Nanobody design against an HTH hxlR-type domain-containing protein from Eubacteriales

Target: MKPQTTMTEGFKLIHDIFRLRWIPEIISTIGEGYHGYNEILSQIDFLSNTELNRKLKVLLERNVIDKKESEGYYLNEFGEDLHHIFKHFSDMSDKYLT

Starting nanobody (both chains are numbered sequentially): EVQLVESGGGLVQAGESLRLSCAASGSLRRYSLIGWYRQPPGKQREGVAAILLFDDLYYAESVKGRFAISKANAKNTVYLQMNSLRPEDTAVYYCKVKRGVESYWGQGTQVTVSS

Here is the predicted structure of the unmutated complex.
């Protein structure tokens, strides 16, 4: 009987998102309370409008964020889990990359 | 928090070079962005060059081919090599590191390029 969920499948799901440029920064910025397009753009140095538009589309298609009309972009449950993982990466870097 | 100290600024003639240094009080490996910014007289601060996550390098169009950013993790120091300087490069240069949404700035070093 094959496992229904394996580390390989979970790893691939997360890796396919993490490997895209700007995605960790955008998720973290939204998770820290910056929901408007211009707020997100201003918080991430050197990010262009073209890249932000493209990456917001990817995040919407992957069900990481939702857009609330007139309110902006919010992390859904999957997005919150990804943000939590990024926070753990920061803790690991503090511990192992001094 | 981290302290950043820039050095290497000064008065130079157009066409000359300068190398700026930014010494950090702690490990540069903690930051997802390490960069140089400048504020020309009477203008807003602008990005010049950065080392991003995965060591991607970004340069403002006005400095591409003339400036080079680098770092030495063992020395907790980031550098900006500025070649072929122009009077338009005159500004206070700041280093910055960023972790998440938190930014930490140095106090700046003046670079003045005379014609």
């Amino acid at each position: 009987m094959k496992p229904q969920t394996t580390m390989t499948e979970g790893f691939k799901l997360i890796h396919d998102i993490f490997r895209l440029r700007w995605i960790p920064e955008i998720i973290s910025t939204i998770g820290e309370g910056y929901h408007g397009y211009n707020e997100i753009l201003s918080q991430i140095d050197f990010l262009s409008n073209t890249e932000l538009n493209r990456k917001l589309k990817v995040l919407l298609e992957r069900n990481v964020i939702d857009k609330k009309e007139s309110e902006g972009y919010y992390l859904n449950e999957f997005g919150e889990d990804l943000h939590h993982i990024f926070k753990h990466f920061s803790d690991m870097s503090d511990k192992y990359l001094t | 928090e981290v302290q950043l100290v820039e050095s290497g600024g000064g008065l130079v003639q157009a066409g000359e070079s300068l190398r700026l240094s930014c010494a950090a009080s702690g490990s540069l490996r903690r930051y997802s962005l390490i960069g140089w910014y400048r504020q020309p007289p009477g203008k807003q601060r602008e990005g010049v060059a950065a080392i991003l996550l995965f060591d991607d390098l970004y340069y403002a169009e006005s400095v591409k081919g003339r400036f080079a950013i680098s770092k030495a993790n063992a020395k907790n120091t980031v550098y900006l090599q500025m070649n072929s300087l122009r009077p338009e490069d005159t500004a206070v240069y700041y280093c910055k590191v960023k972790r998440g949404v938190e930014s930490y700035w140095g106090q700046g070093t003046q670079v003045t390029v005379s014609s």

All structures and binding effects here are inferred by computation, and none has been measured.

Here's the takeaway for trial 1, which applies R29L, D56E and Y58M to the starting design: predicted binding deteriorates. In the parent, CDR1's Arg29 rests on target Leu97, while in CDR2 Asp56 grazes target Arg21 and Tyr58 lies against target Trp22 and Phe46. Trading that ring for a flexible methionine may loosen the fit, but the variant has no reliable pose to check. The starting design remains the parent.

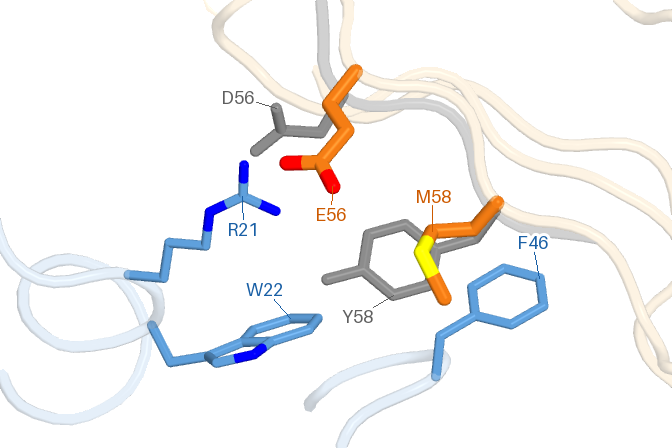
Y58M and D56E laid onto the parent's pose near target Arg21, Trp22 and Phe46, with old side chains gray, new ones orange and target residues blue. Each close-up shows one of several predicted models, with close polar atoms joined by dashes; the text goes by what most predictions agree on, which may be fewer bonds.

With S27P, L53I and D56N applied in trial 2, binding is presumably reduced. Binder Ser27 hydrogen-bonds to the backbone of target Leu97 and leans on Thr98; proline has no donor and only brushes them. Ile53 settles against target Pro24, Glu25 and Phe86, where leucine just grazed Glu25, but Asn56 makes no lasting contact and binder Arg99 loses its hydrogen bond to the target's Ser90 backbone. The losses seem to outweigh the new packing, and the parent stays.

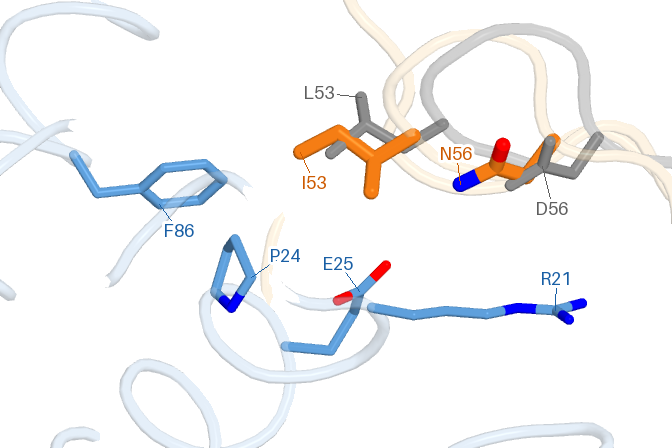
L53I and D56N with target Arg21, Pro24, Glu25 and Phe86.

As for trial 3, with S27P, A50V and R99G, the binder is predicted to end up binding far worse. No dependable pose emerges. Besides removing the Ser27 hydrogen bond, this set gives up CDR3's Arg99, which salt-bridges target Asp94 and bonds to the Ser90 backbone. Valine may also crowd the spot where CDR2's small Ala50 meets target Phe46. None of these is kept.

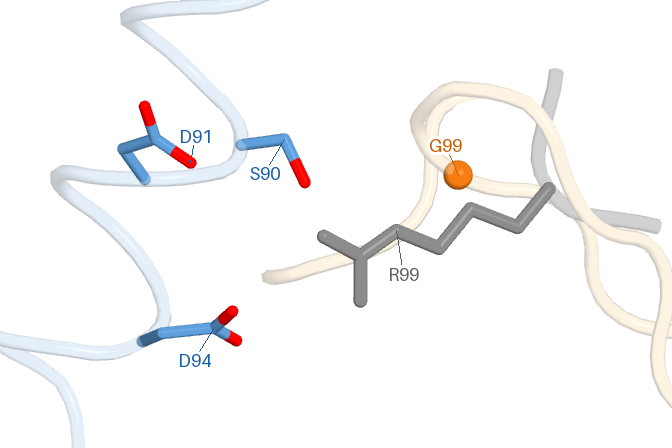
R99G beside target Ser90, Asp91 and Asp94.

Trial 4 is the R29N, K96N, R99T variant; the computed verdict is strongly detrimental, and it is dropped. In the parent, CDR3's Lys96 and Arg99 form salt bridges with target Asp45 and Asp94, and Arg29 covers target Leu97. The replacements are all short and neutral. The complex can't be placed with confidence, but losing positive charge opposite the target's acids is a plausible cause.

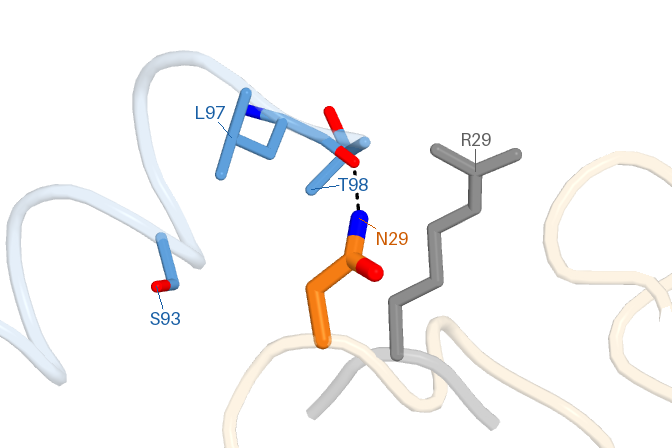
R29N beside target Ser93, Leu97 and Thr98.

As far as binding the target goes, trial 5's D56V and K98Q are predicted to be highly detrimental. Binder Asp56 has only its light touch on target Arg21 to lose, whereas CDR3's Lys98 hydrogen-bonds to the backbone of target Gln43, close to Asp45. Glutamine can donate a hydrogen bond but lacks lysine's reach and charge. That may matter, though no trustworthy pose shows it. The parent stands.

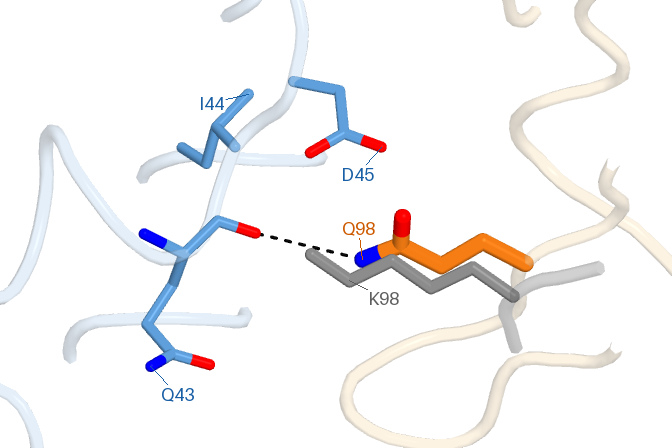
K98Q with target Gln43, Ile44 and Asp45.

Here's the takeaway for D56E and K98E in trial 6: modelled binding deteriorates sharply. Glu56 keeps the binder's negative charge near target Arg21. Glu98, however, cannot donate to the target's Gln43 backbone and would bring an acid near Asp45. That makes it the likelier culprit, although the pose is again uncertain. Both are discarded.

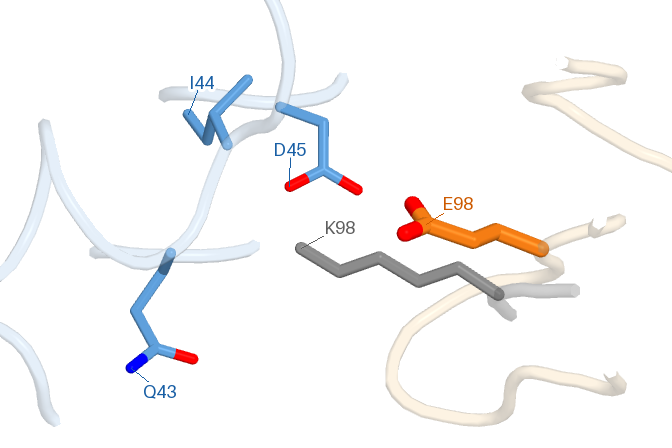
K98E with target Gln43, Ile44 and Asp45.

With Y31F, L52K and F54G applied in trial 7, binding is expected to be reduced. Binder positions 31 and 54 have no steady hold on the target before or after. In CDR2, Lys52 keeps leucine's packing on target Trp22 and adds a salt bridge to Glu25. Elsewhere, binder Arg30 loses its salt bridge to target Asp94, and Arg99 its bond to the Ser90 backbone. Perhaps the changes at 31 and 54 disturb the loops, since glycine in particular adds flexibility. The parent is unchanged.

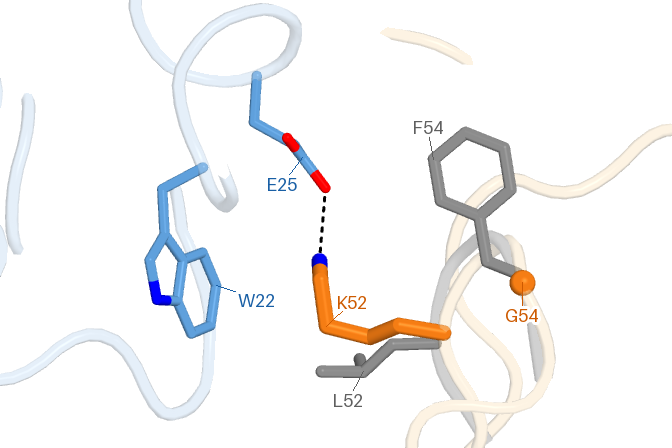
L52K and F54G with target Trp22 and Glu25.

As for L52P, Y58F and K98R in trial 8, the binder ends up binding far worse in the prediction, so these go too. Proline could distort CDR2 where Leu52 meets target Trp22, while Phe58 keeps the ring that faces target Trp22 and Phe46. Arg98 preserves the charge but offers the target's Gln43 backbone a bulkier group. Without a credible pose, the effects can't be separated.

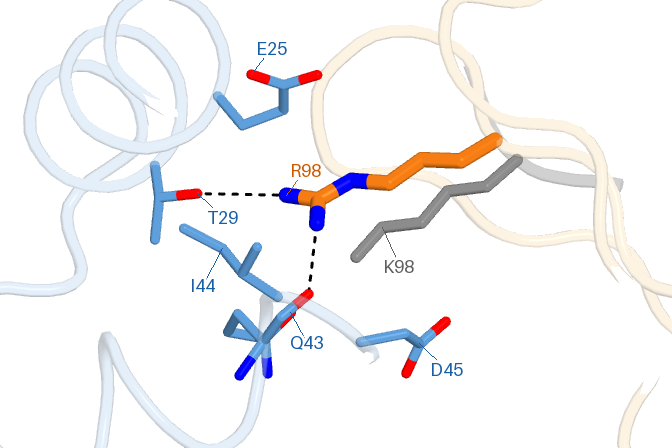
K98R among target Glu25, Thr29, Gln43, Ile44 and Asp45.

Trial 9 is the L52F, D56E variant; the predicted verdict is inconsequential. Binder Phe52 reaches target Phe46 as well as Trp22, and the longer Glu56 turns a glancing touch on target Arg21 into packing and a salt bridge. The contacts don't explain why nothing is gained. Still, D56E is tolerated here, which suggests that its companions caused the trouble in trials 1 and 6. The starting design is still the parent.

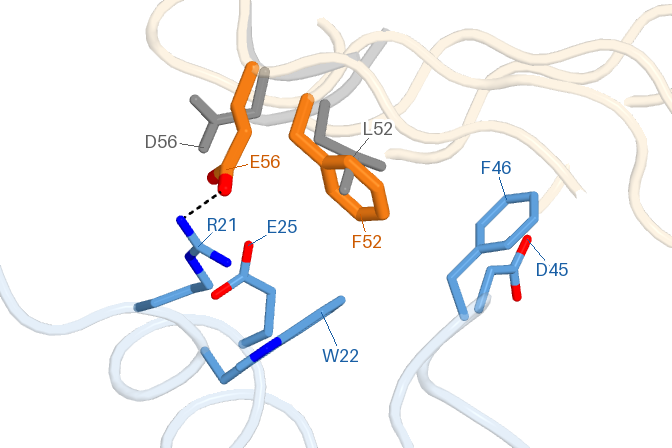
L52F and D56E with target Arg21, Trp22, Glu25, Asp45 and Phe46.

As far as predicted binding goes, trial 10's R29Y, L33F and L52R are beneficial. In CDR1, Tyr29 takes over the contact with target Leu97, and Phe33 puts a ring where leucine met target Asp45 and Phe46. Arg52 stays on target Trp22 and adds a salt bridge to Glu25, despite sitting near the like-charged Arg21. Binder Leu53 gains packing on target Phe86, and Lys96 on Asp45. Meanwhile, framework Tyr37 stops packing on target Asp45 and Arg99 loses its Ser90 bond.

Lys52 made the same bridge in trial 7 and that variant fared worse, so the bridge alone isn't enough; the new rings may contribute. This variant becomes the parent.

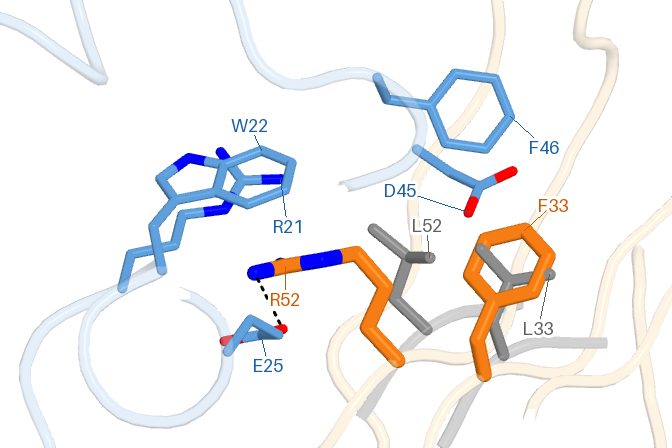
L52R and L33F with target Arg21, Trp22, Glu25, Asp45 and Phe46.

Here's the takeaway for trial 11's L53E, D56G and L57K: predicted binding deteriorates badly. In the new parent, Leu53 nestles against target Pro24, Glu25 and Phe86, Asp56 salt-bridges target Arg21, and Leu57 skims that arginine. The changes would put an acid beside target Glu25, delete the bridge and bring a positive charge toward Arg21. No convincing pose results, so repulsion is only a likely explanation. The parent stays.

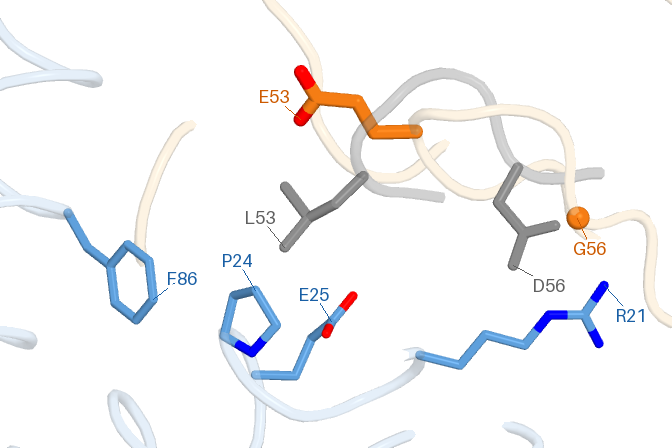
L53E and D56G with target Arg21, Pro24, Glu25 and Phe86.

With F33Y, F54Y and V101I applied in trial 12, binding is presumably reduced. Binder Tyr33 still meets target Asp45 and Phe46, while Tyr54 grazes Phe18 and no longer Pro24. CDR3's Ile101 adds target Ser28 to valine's contacts with Glu32 and Tyr34, and binder Tyr58 picks up Trp22 and a hydrogen bond to Arg21. However, binder Tyr37, Leu53 and Lys96 lose their packing on target Phe46, Phe86 and Asp45, respectively. The added bulk may shift how the binder sits. The set is rejected.

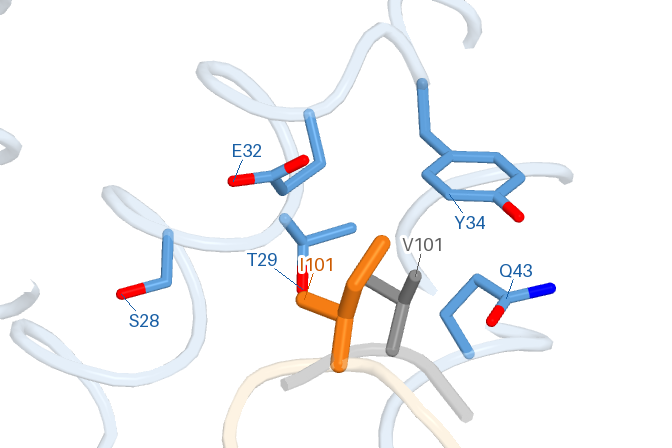
V101I among target Ser28, Thr29, Glu32, Tyr34 and Gln43.

As for D56G, L57Y and Y58V in trial 13, the binder is expected to end up binding worse. Binder Val58 touches both target Trp22 and Phe46, where this parent's tyrosine packs only on Phe46. Leu53 also gains a backbone hydrogen bond to target Glu25, and Phe54 packs on Pro24. But Gly56 gives up the salt bridge to target Arg21, Tyr57 finds no stable contact, and Lys96 loses its packing on target Asp45. The missing bridge is a reasonable suspect. The parent is retained.

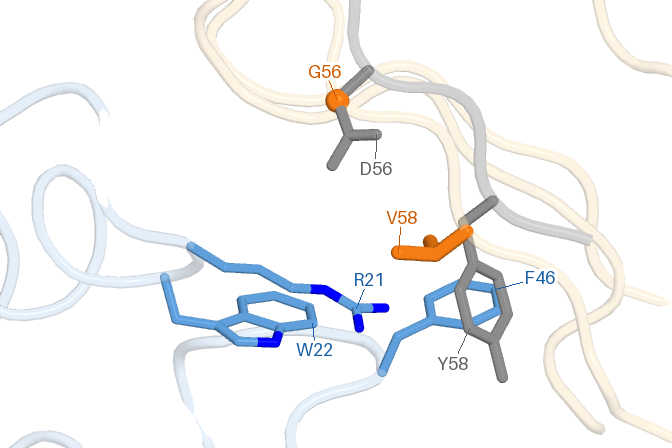
Y58V and D56G with target Arg21, Trp22 and Phe46.

Trial 14 is the I34L, Y58I variant; the computed verdict is beneficial. Binder position 34 has no steady target contact with either side chain. Ile58 spans target Trp22 and Phe46 as valine did, but this time Asp56 is left in place. A branched hydrophobic residue appears to suit this aromatic pair, although Leu34 could be helping indirectly. Both changes go into the new parent.

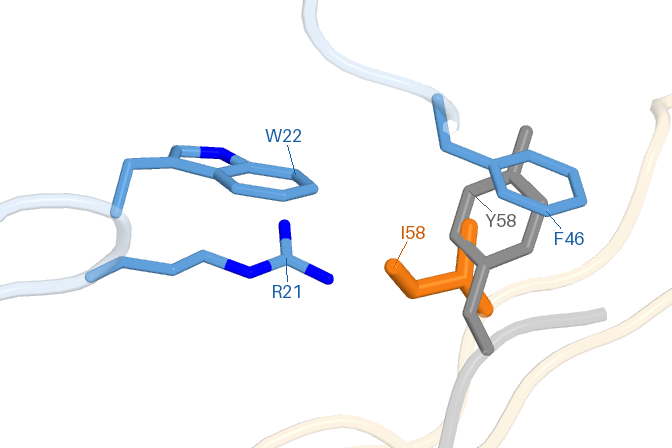
Y58I with target Arg21, Trp22 and Phe46.

As far as binding the target goes, R30L and I58F in trial 15 are predicted to be detrimental. CDR1's Arg30 by now only brushes target Asp94, Leu97 and Thr98, whereas Leu30 packs on Ser93, Asp94 and Thr98. Binder Phe58 adds target Arg21 to isoleucine's Trp22 and Phe46. The extra contacts don't account for the decline; possibly a greasy leucine suits the charged Asp94 poorly, or the ring fits less well. Neither is carried forward.

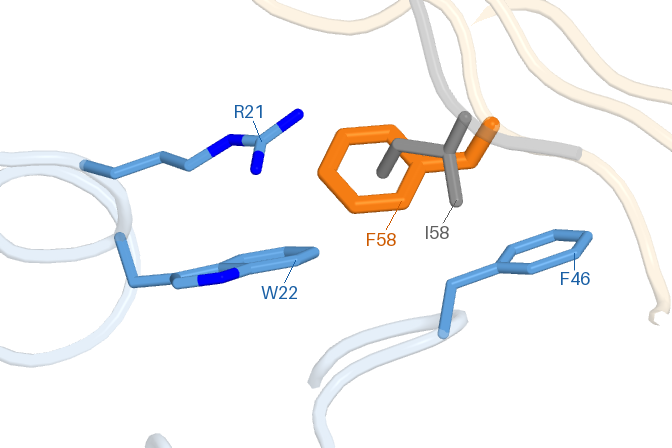
I58F with target Arg21, Trp22 and Phe46.

Here's the takeaway for S32N, V101L and E102V in trial 16: predicted binding improves. Binder Leu101 lies against target Glu32 and Tyr34, just as valine did, and binder positions 32 and 102 have no lasting target contact before or after. The contacts leave the gain unexplained, though leucine may fit more snugly, or removing Glu102 may help near an acidic target surface. All three are kept.

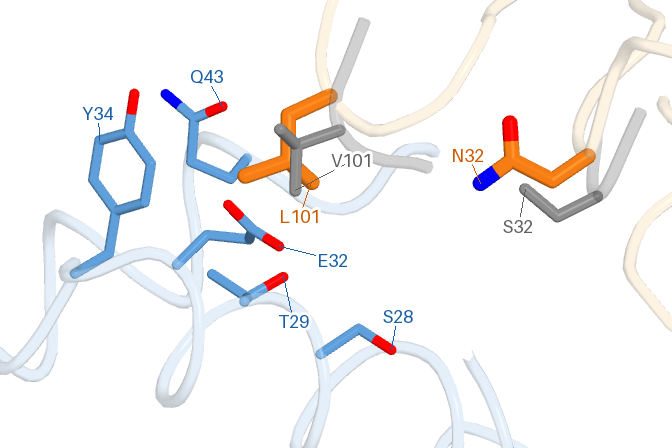
V101L and S32N with target Ser28, Thr29, Glu32, Tyr34 and Gln43.

That variant is the best overall, carrying R29Y, S32N, L33F, I34L, L52R, Y58I, V101L and E102V. It is predicted to bind far better than the start, with moderate confidence in the interface.

Final nanobody: EVQLVESGGGLVQAGESLRLSCAASGSLYRYNFLGWYRQPPGKQREGVAAIRLFDDLIYAESVKGRFAISKANAKNTVYLQMNSLRPEDTAVYYCKVKRGLVSYWGQGTQVTVSS

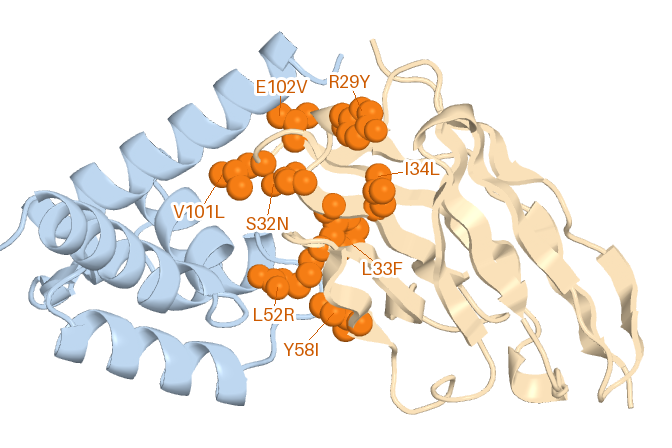
The final complex, with the target pale blue, the binder pale orange and side chains that differ from the start as orange spheres.

The predictions favor hydrophobic cover for the target's loop residues Trp22 and Phe46. Binder Phe33, Tyr37 and the small Ala50 meet Phe46, Arg52 lies on Trp22, and the branched Ile58 spans both. Further out, they favor Tyr29 on target Leu97, Leu53 on target Pro24, Glu25 and Phe86, and Leu101 on target Glu32 and Tyr34.

Around that packing, they favor matched charges. Target Asp45 takes salt bridges from binder Lys96 and Lys98 and a hydrogen bond from Tyr37, with Lys98 also holding the target's Gln43 backbone. Target Glu25 pairs with binder Arg52, and target Arg21 with Asp56 and a backbone hydrogen bond from Leu57.

They argue against replacing binder Lys96 or Lys98, removing the acid at 56, adding an acid at 53, or putting proline at 27 or 52. Each of those came bundled with other changes, so the blame is tentative, and extra contacts alone are no guarantee of better predicted binding.